Client: The target is the PpaX protein from Lactobacillaceae: MKSFIFDVDGTLLSTESMYMKSLQQTLEENGIHKAYEELYAIFGLPSLDALIKFGIENPEEMQRQWQDHYHDFWDEVQLFAGVTDMLADLKATGVQLGIVTSNTPEEFADHADAFGINGYFDDFVFAGQTPKMKPAADPILKSMADLKATPETSIYIGDSVHDMHAAHNAGIKFGMAAWGVRDRDVFNDEAEFIFETPADILKLVD

The starting nanobody, numbered sequentially, is: DVQLQASGGGSVQAGGSLRLSCVASQNLPDTVSMGWYRQVPGSQRERVALILVRFTIYAGSVEGRFTISRDNAKNSIYLQMNNLKPEDSAVYYCRADLYRDYWGQGTQVTVSS

Consultant: All structures and shifts in binding here are computed, and none has been checked by measurement.

Client: What about glycine in place of the binder's Tyr99, which rests against target Gly119 and Tyr120?

Consultant: It is predicted to be very harmful, with no reliable binding mode. Glycine probably leaves that surface uncovered and loosens CDR3.

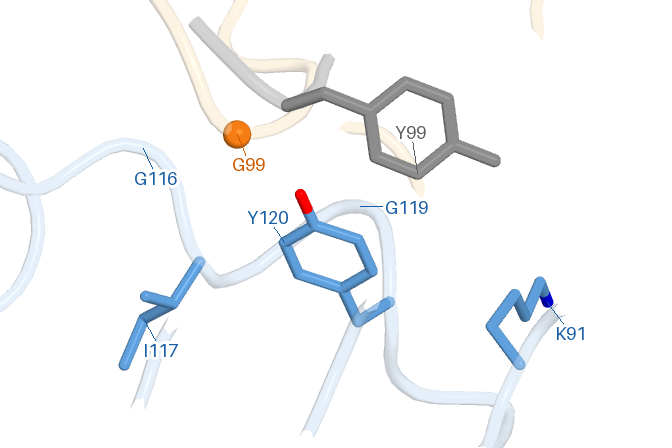
Glycine in place of Tyr99, overlaid on the earlier pose near Gly119 and Tyr120, with the old side chain gray, the new orange and target residues blue. Only one of the repeated predictions is pictured each time, with dashes for its possible hydrogen bonds; the text counts only contacts that most of the models share.

Client: And isoleucine in place of Leu52, a CDR2 residue touching target Phe108, Phe124 and Phe126?

Consultant: That outperforms in silico and becomes the incumbent. Ile52 keeps Phe108 and Phe124 but leaves Phe126, and binder Tyr37 loses its hydrogen bond to target Asp113. The contacts don't explain the gain.

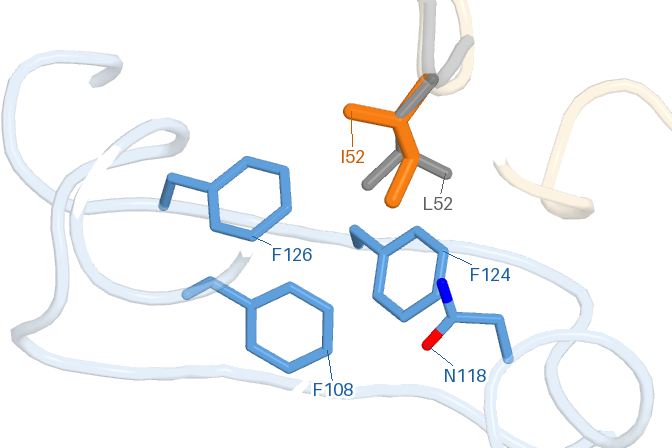
Isoleucine in place of Leu52, beside target Phe108, Phe124 and Phe126.

Client: Take aspartate in place of Thr31, serine in place of Tyr99 and glycine in place of Arg100. On the target, Thr31 hydrogen-bonds to Phe121's backbone, Tyr99 covers Gly119 and Tyr120, and Arg100 grazes Gly116.

Consultant: The trio is predicted to be severely damaging, and no dependable pose emerges. Losing the ring, or bringing an acid near target Asp122, could contribute.

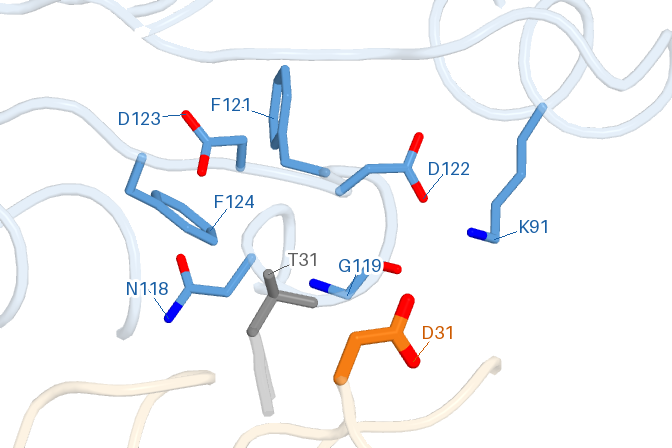
Aspartate in place of Thr31, near target Phe121, Asp122 and Phe124.

Client: How about alanine in place of Ser33, leucine in place of Arg95 and valine in place of Leu98? Ser33 hydrogen-bonds to target Asp113, Arg95 forms a salt bridge with it, and Leu98 brushes target Gly119.

Consultant: This variant underperforms badly in silico, without a credible complex. Stripping polar partners from Asp113 is a plausible cause, though no substitution is isolated.

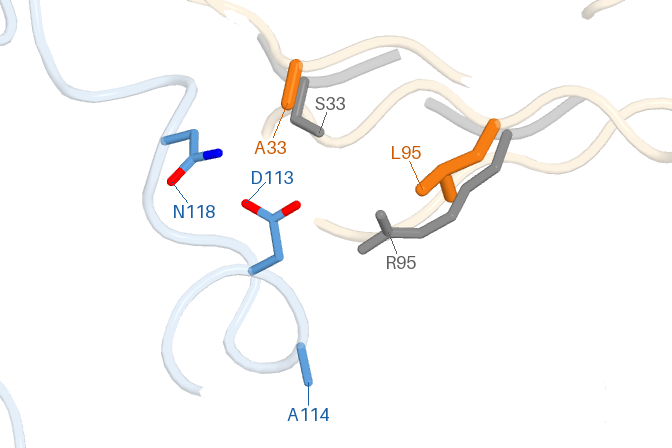
Alanine in place of Ser33 and leucine in place of Arg95, near target Asp113.

Client: What of methionine in place of Val53, in CDR2, which hardly reaches target Phe124?

Consultant: It is predicted to be highly advantageous, making it the new incumbent. Met53 lies against Phe124, probably because its longer, flexible side chain spans the gap. Binder Thr31 also gains hydrogen bonds to target Asn118.

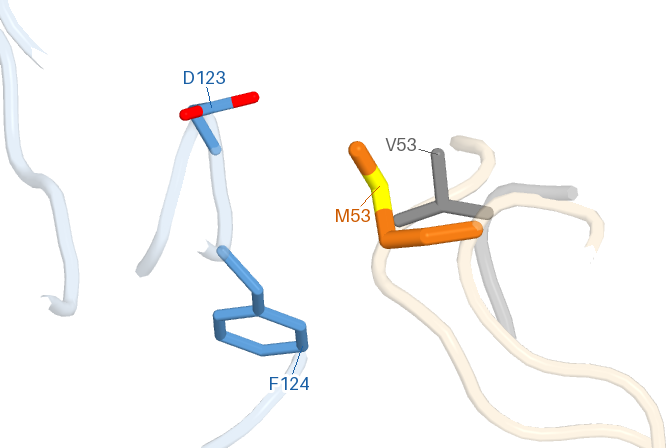
Methionine in place of Val53, beside target Asp123 and Phe124.

Client: Consider tyrosine in place of Ser33, glutamate in place of Arg54 and arginine in place of Asp97. Ser33 hydrogen-bonds to target Asp113, Arg54 has no lasting partner, and Asp97 sits near Asp113's like charge.

Consultant: Together they are predicted to be helpful, and all are carried forward. Tyr33 hydrogen-bonds to the backbone of target Pro105 and Ala109 and lies against Phe108, Ala109, Asp113 and Asn118. Arg97 hydrogen-bonds to the backbone of target Asp113 and Ala114, while Glu54 skims Gln129. Fuller coverage of the helix and relief from repulsion may outweigh Ile52 leaving Phe108 and Phe124, but the credit cannot be divided.

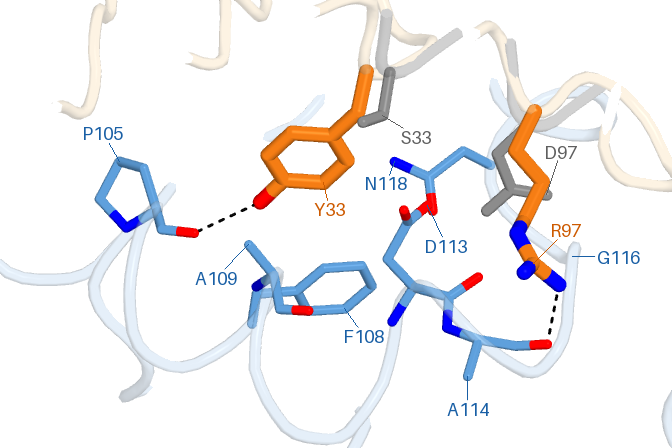
Arginine in place of Asp97 and tyrosine in place of Ser33, near target Phe108, Ala109 and Asp113.

Client: And threonine in place of Glu54, which only skims target Gln129?

Consultant: It is predicted to be harmless but no better, so Glu54 stays. Thr54 finds no steady partner, suggesting a peripheral position. Binder Arg97 trades its hydrogen bond to target Ala114 for a salt bridge with Asp113.

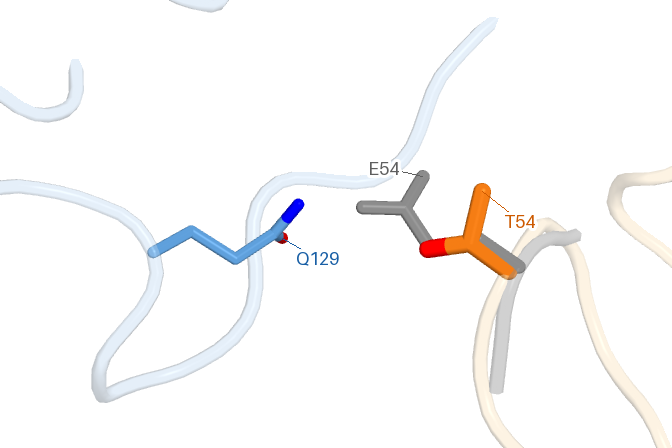
Threonine in place of Glu54, near target Gln129.

Client: What about phenylalanine in place of Leu98, a CDR3 residue lightly touching target Gly116 and Gly119?

Consultant: The substitution is predicted to be tolerated, without real gain, and the incumbent stands. Phe98 settles against Gly119, so there seems to be room for a ring.

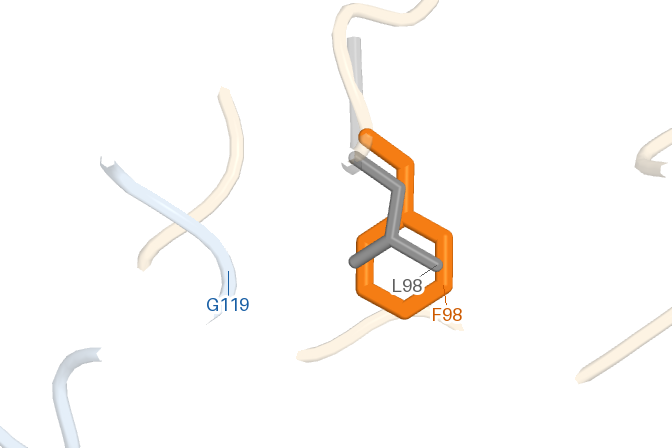
Phenylalanine in place of Leu98, beside target Gly119.

Client: Now asparagine in place of Thr31. This CDR1 residue hydrogen-bonds through its backbone to target Asn118, bonds to Phe121's backbone and touches Phe124.

Consultant: The variant falls far short in silico and has no trustworthy pose. Asparagine is polar too, but probably cannot reproduce threonine's compact pairing of hydroxyl and methyl.

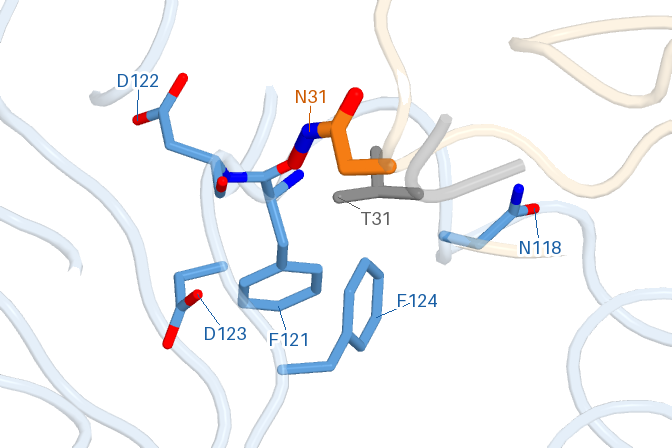
Asparagine in place of Thr31, near target Asn118, Phe121 and Phe124.

Client: And alanine in place of Thr31, with those same contacts at stake?

Consultant: That is also predicted to be very harmful, with the binding mode unresolved. Small size apparently isn't enough, since alanine lacks both the hydroxyl and the branch.

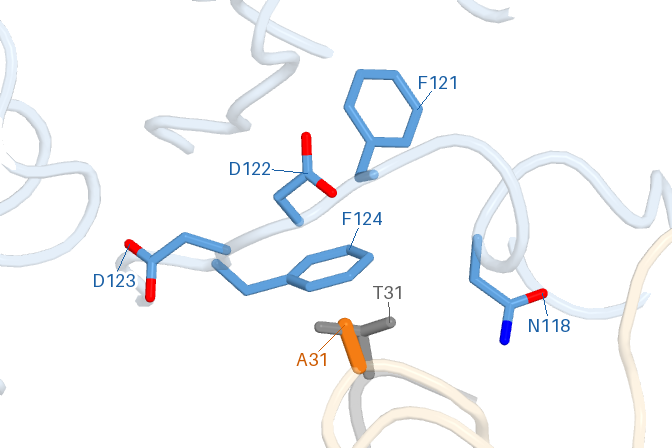
Alanine in place of Thr31, near target Asn118, Phe121 and Phe124.

Client: Take leucine in place of Tyr33, isoleucine in place of Glu54 and tyrosine in place of Arg95. On the target, Tyr33 spans the helix from Pro105 to Asp113, Glu54 skims Gln129, and Arg95 pairs with Asp113.

Consultant: Heavy damage is predicted, and no convincing complex forms. The loss of Tyr33's hydroxyl, Arg95's charge or both may be responsible.

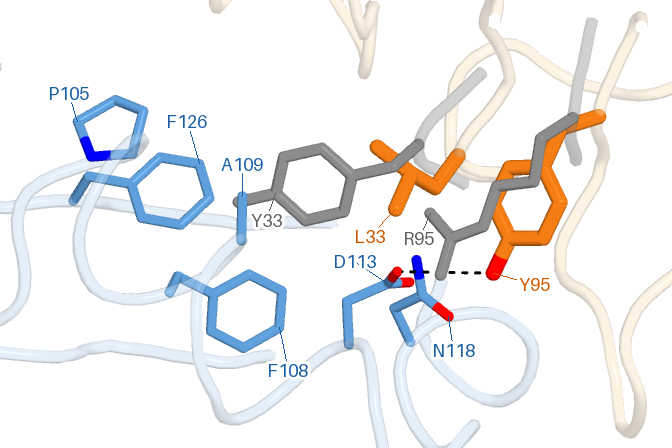
Leucine in place of Tyr33 and tyrosine in place of Arg95, near target Pro105, Ala109 and Asp113.

Client: How about aspartate in place of Glu54, valine in place of Ile57 and leucine in place of Arg97? Glu54 grazes target Gln129, Ile57 meets Pro105 and Glu106, and Arg97 contacts Asp113, Ala114 and Gly116.

Consultant: In silico, it underperforms by a wide margin and lacks a reliable pose. Leucine's side chain cannot donate hydrogen bonds, and valine shortens a packing contact, so either could matter.

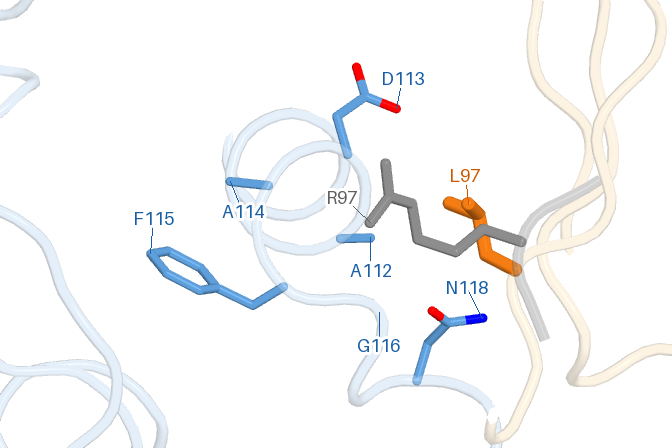
Leucine in place of Arg97, near target Asp113, Ala114 and Gly116.

Client: Suppose we have serine in place of Tyr33, valine in place of Met53 and aspartate in place of Arg97. Tyr33 and Arg97 hold the target helix around Asp113, and Met53 touches target Phe124.

Consultant: These reversions are predicted to be strongly damaging. Ser33 hydrogen-bonds to Asp113 but covers less, Val53 scarcely reaches Phe124, and Asp97 again faces a like charge. Binder Ile52 regains target Phe108 and Phe124, apparently without compensating.

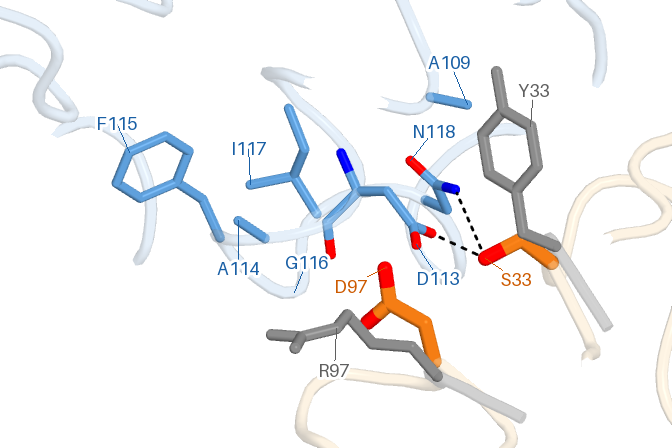
Aspartate in place of Arg97 and serine in place of Tyr33, near target Ala109, Asp113 and Gly116.

Client: What about aspartate in place of Leu98, with its faint contacts to target Gly116 and Gly119?

Consultant: It is predicted to do substantial harm. Asp98 touches the target only lightly, but binder Tyr33 and Arg97 shift toward target Ala112, and framework Arg47 loses its salt bridge to target Glu106. Leucine may help position the loop.

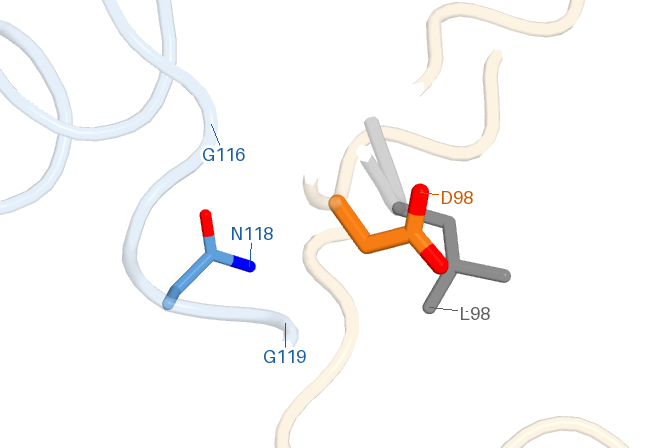
Aspartate in place of Leu98, near target Gly116, Asn118 and Gly119.

Client: And proline in place of Arg97, which hydrogen-bonds to the backbone of target Asp113 and Ala114?

Consultant: Proline underperforms sharply in silico, leaving no dependable pose. It cannot supply those bonds and may also distort CDR3.

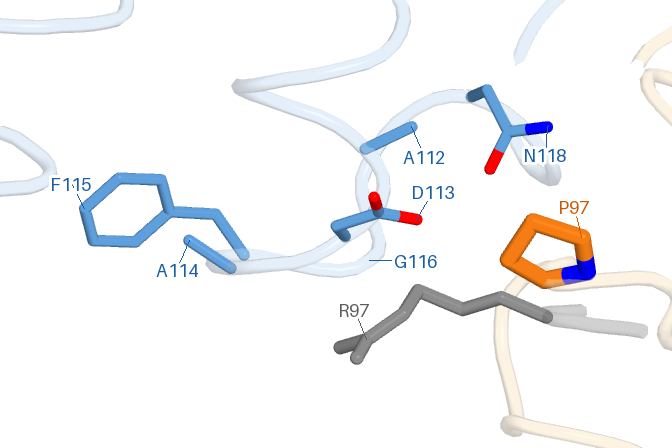
Proline in place of Arg97, near target Asp113, Ala114 and Gly116.

Client: How does serine in place of Leu98 fare, at that light contact with target Gly116 and Gly119?

Consultant: It is predicted to be very damaging. Ser98 makes only glancing contacts, and binder Arg97 again slips from target Ala114 toward Ala112. Since neutral serine suffers like aspartate while phenylalanine is tolerated, hydrophobic bulk probably matters here.

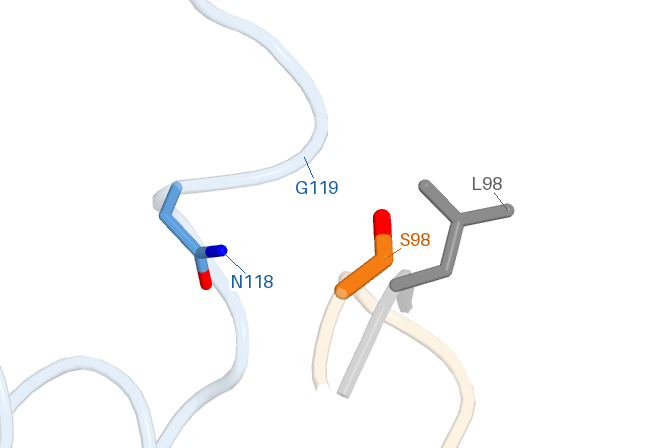
Serine in place of Leu98, near target Asn118 and Gly119.

Client: What of valine in place of Tyr99, the ring over target Gly119 and Tyr120?

Consultant: Valine plainly underperforms in silico, though less than glycine does. It just brushes target Gly116 and Tyr120, and binder Arg97 loses its hydrogen bond to Asp113's backbone. A short hydrophobic side chain seems only a partial stand-in.

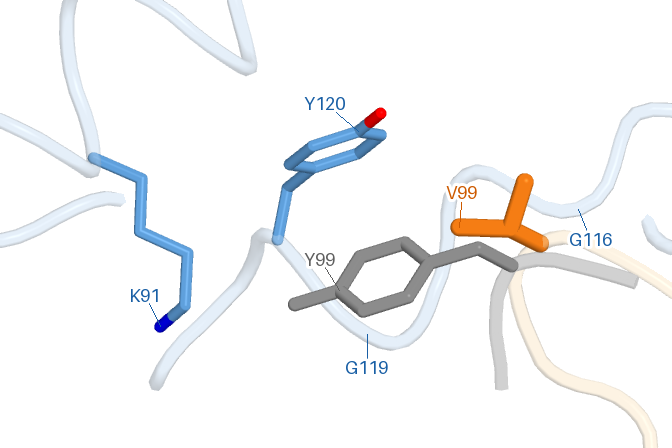
Valine in place of Tyr99, near target Gly116, Gly119 and Tyr120.

Client: Consider isoleucine in place of Thr31, tyrosine in place of Arg95 and isoleucine in place of Leu98. On the target, Thr31 bonds to Asn118 and Phe121, Arg95 pairs with Asp113, and Leu98 grazes Gly116 and Gly119.

Consultant: The combination is predicted to be extremely harmful, with no credible binding mode. It removes both a hydroxyl and a salt bridge, so the blame cannot be assigned.

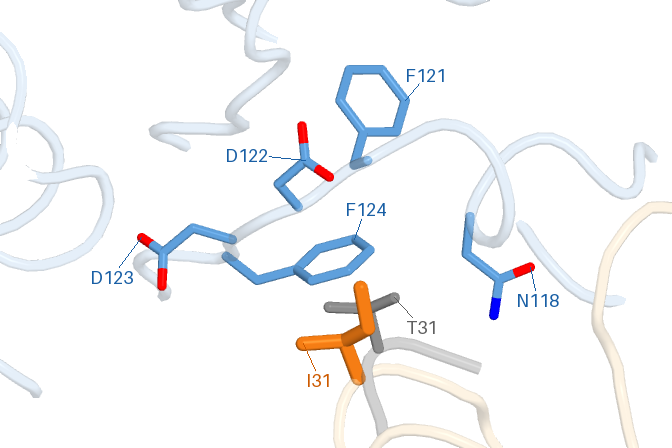
Isoleucine in place of Thr31, near target Asn118, Phe121 and Phe124.

Client: Which design comes out best?

Consultant: The incumbent with Tyr33, Ile52, Met53, Glu54 and Arg97, which far outperforms the start in silico and has a confidently modelled interface: DVQLQASGGGSVQAGGSLRLSCVASQNLPDTVYMGWYRQVPGSQRERVALIIMEFTIYAGSVEGRFTISRDNAKNSIYLQMNNLKPEDSAVYYCRARLYRDYWGQGTQVTVSS

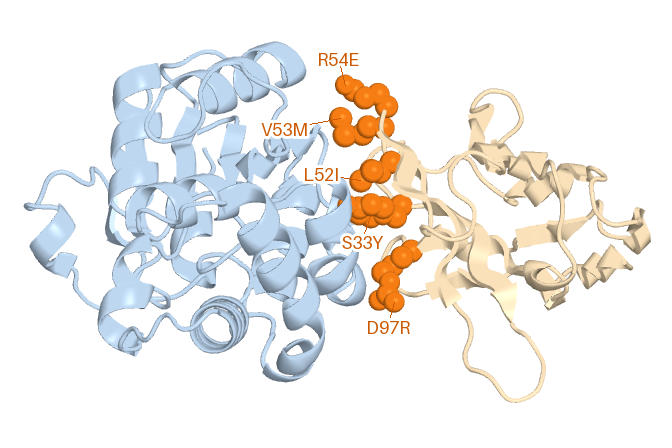
The final complex, with the target pale blue, the binder pale orange and side chains differing from the start as orange spheres.

Client: What does this target want from a binder?

Consultant: The predictions favor hydrogen-bond donors and positive charge along its acidic helix. Binder Arg47 pairs with target Glu106 and Asp110, Arg95 and Arg97 engage Asp113, and Tyr33 lies along the helix, although among these only Arg97 is changed alone.

They also favor hydrophobic CDR2 residues, with Met53 reaching target Phe124, Ile52 and Phe55 on Phe126, and Ile57 on Pro105. The binder does best with threonine at 31, leucine or phenylalanine at 98 and tyrosine at 99, while position 54 looks permissive. They argue against asparagine or alanine at 31, proline at 97, small polar residues at 98, shrinking Tyr99 and, more tentatively, an acid facing target Asp113.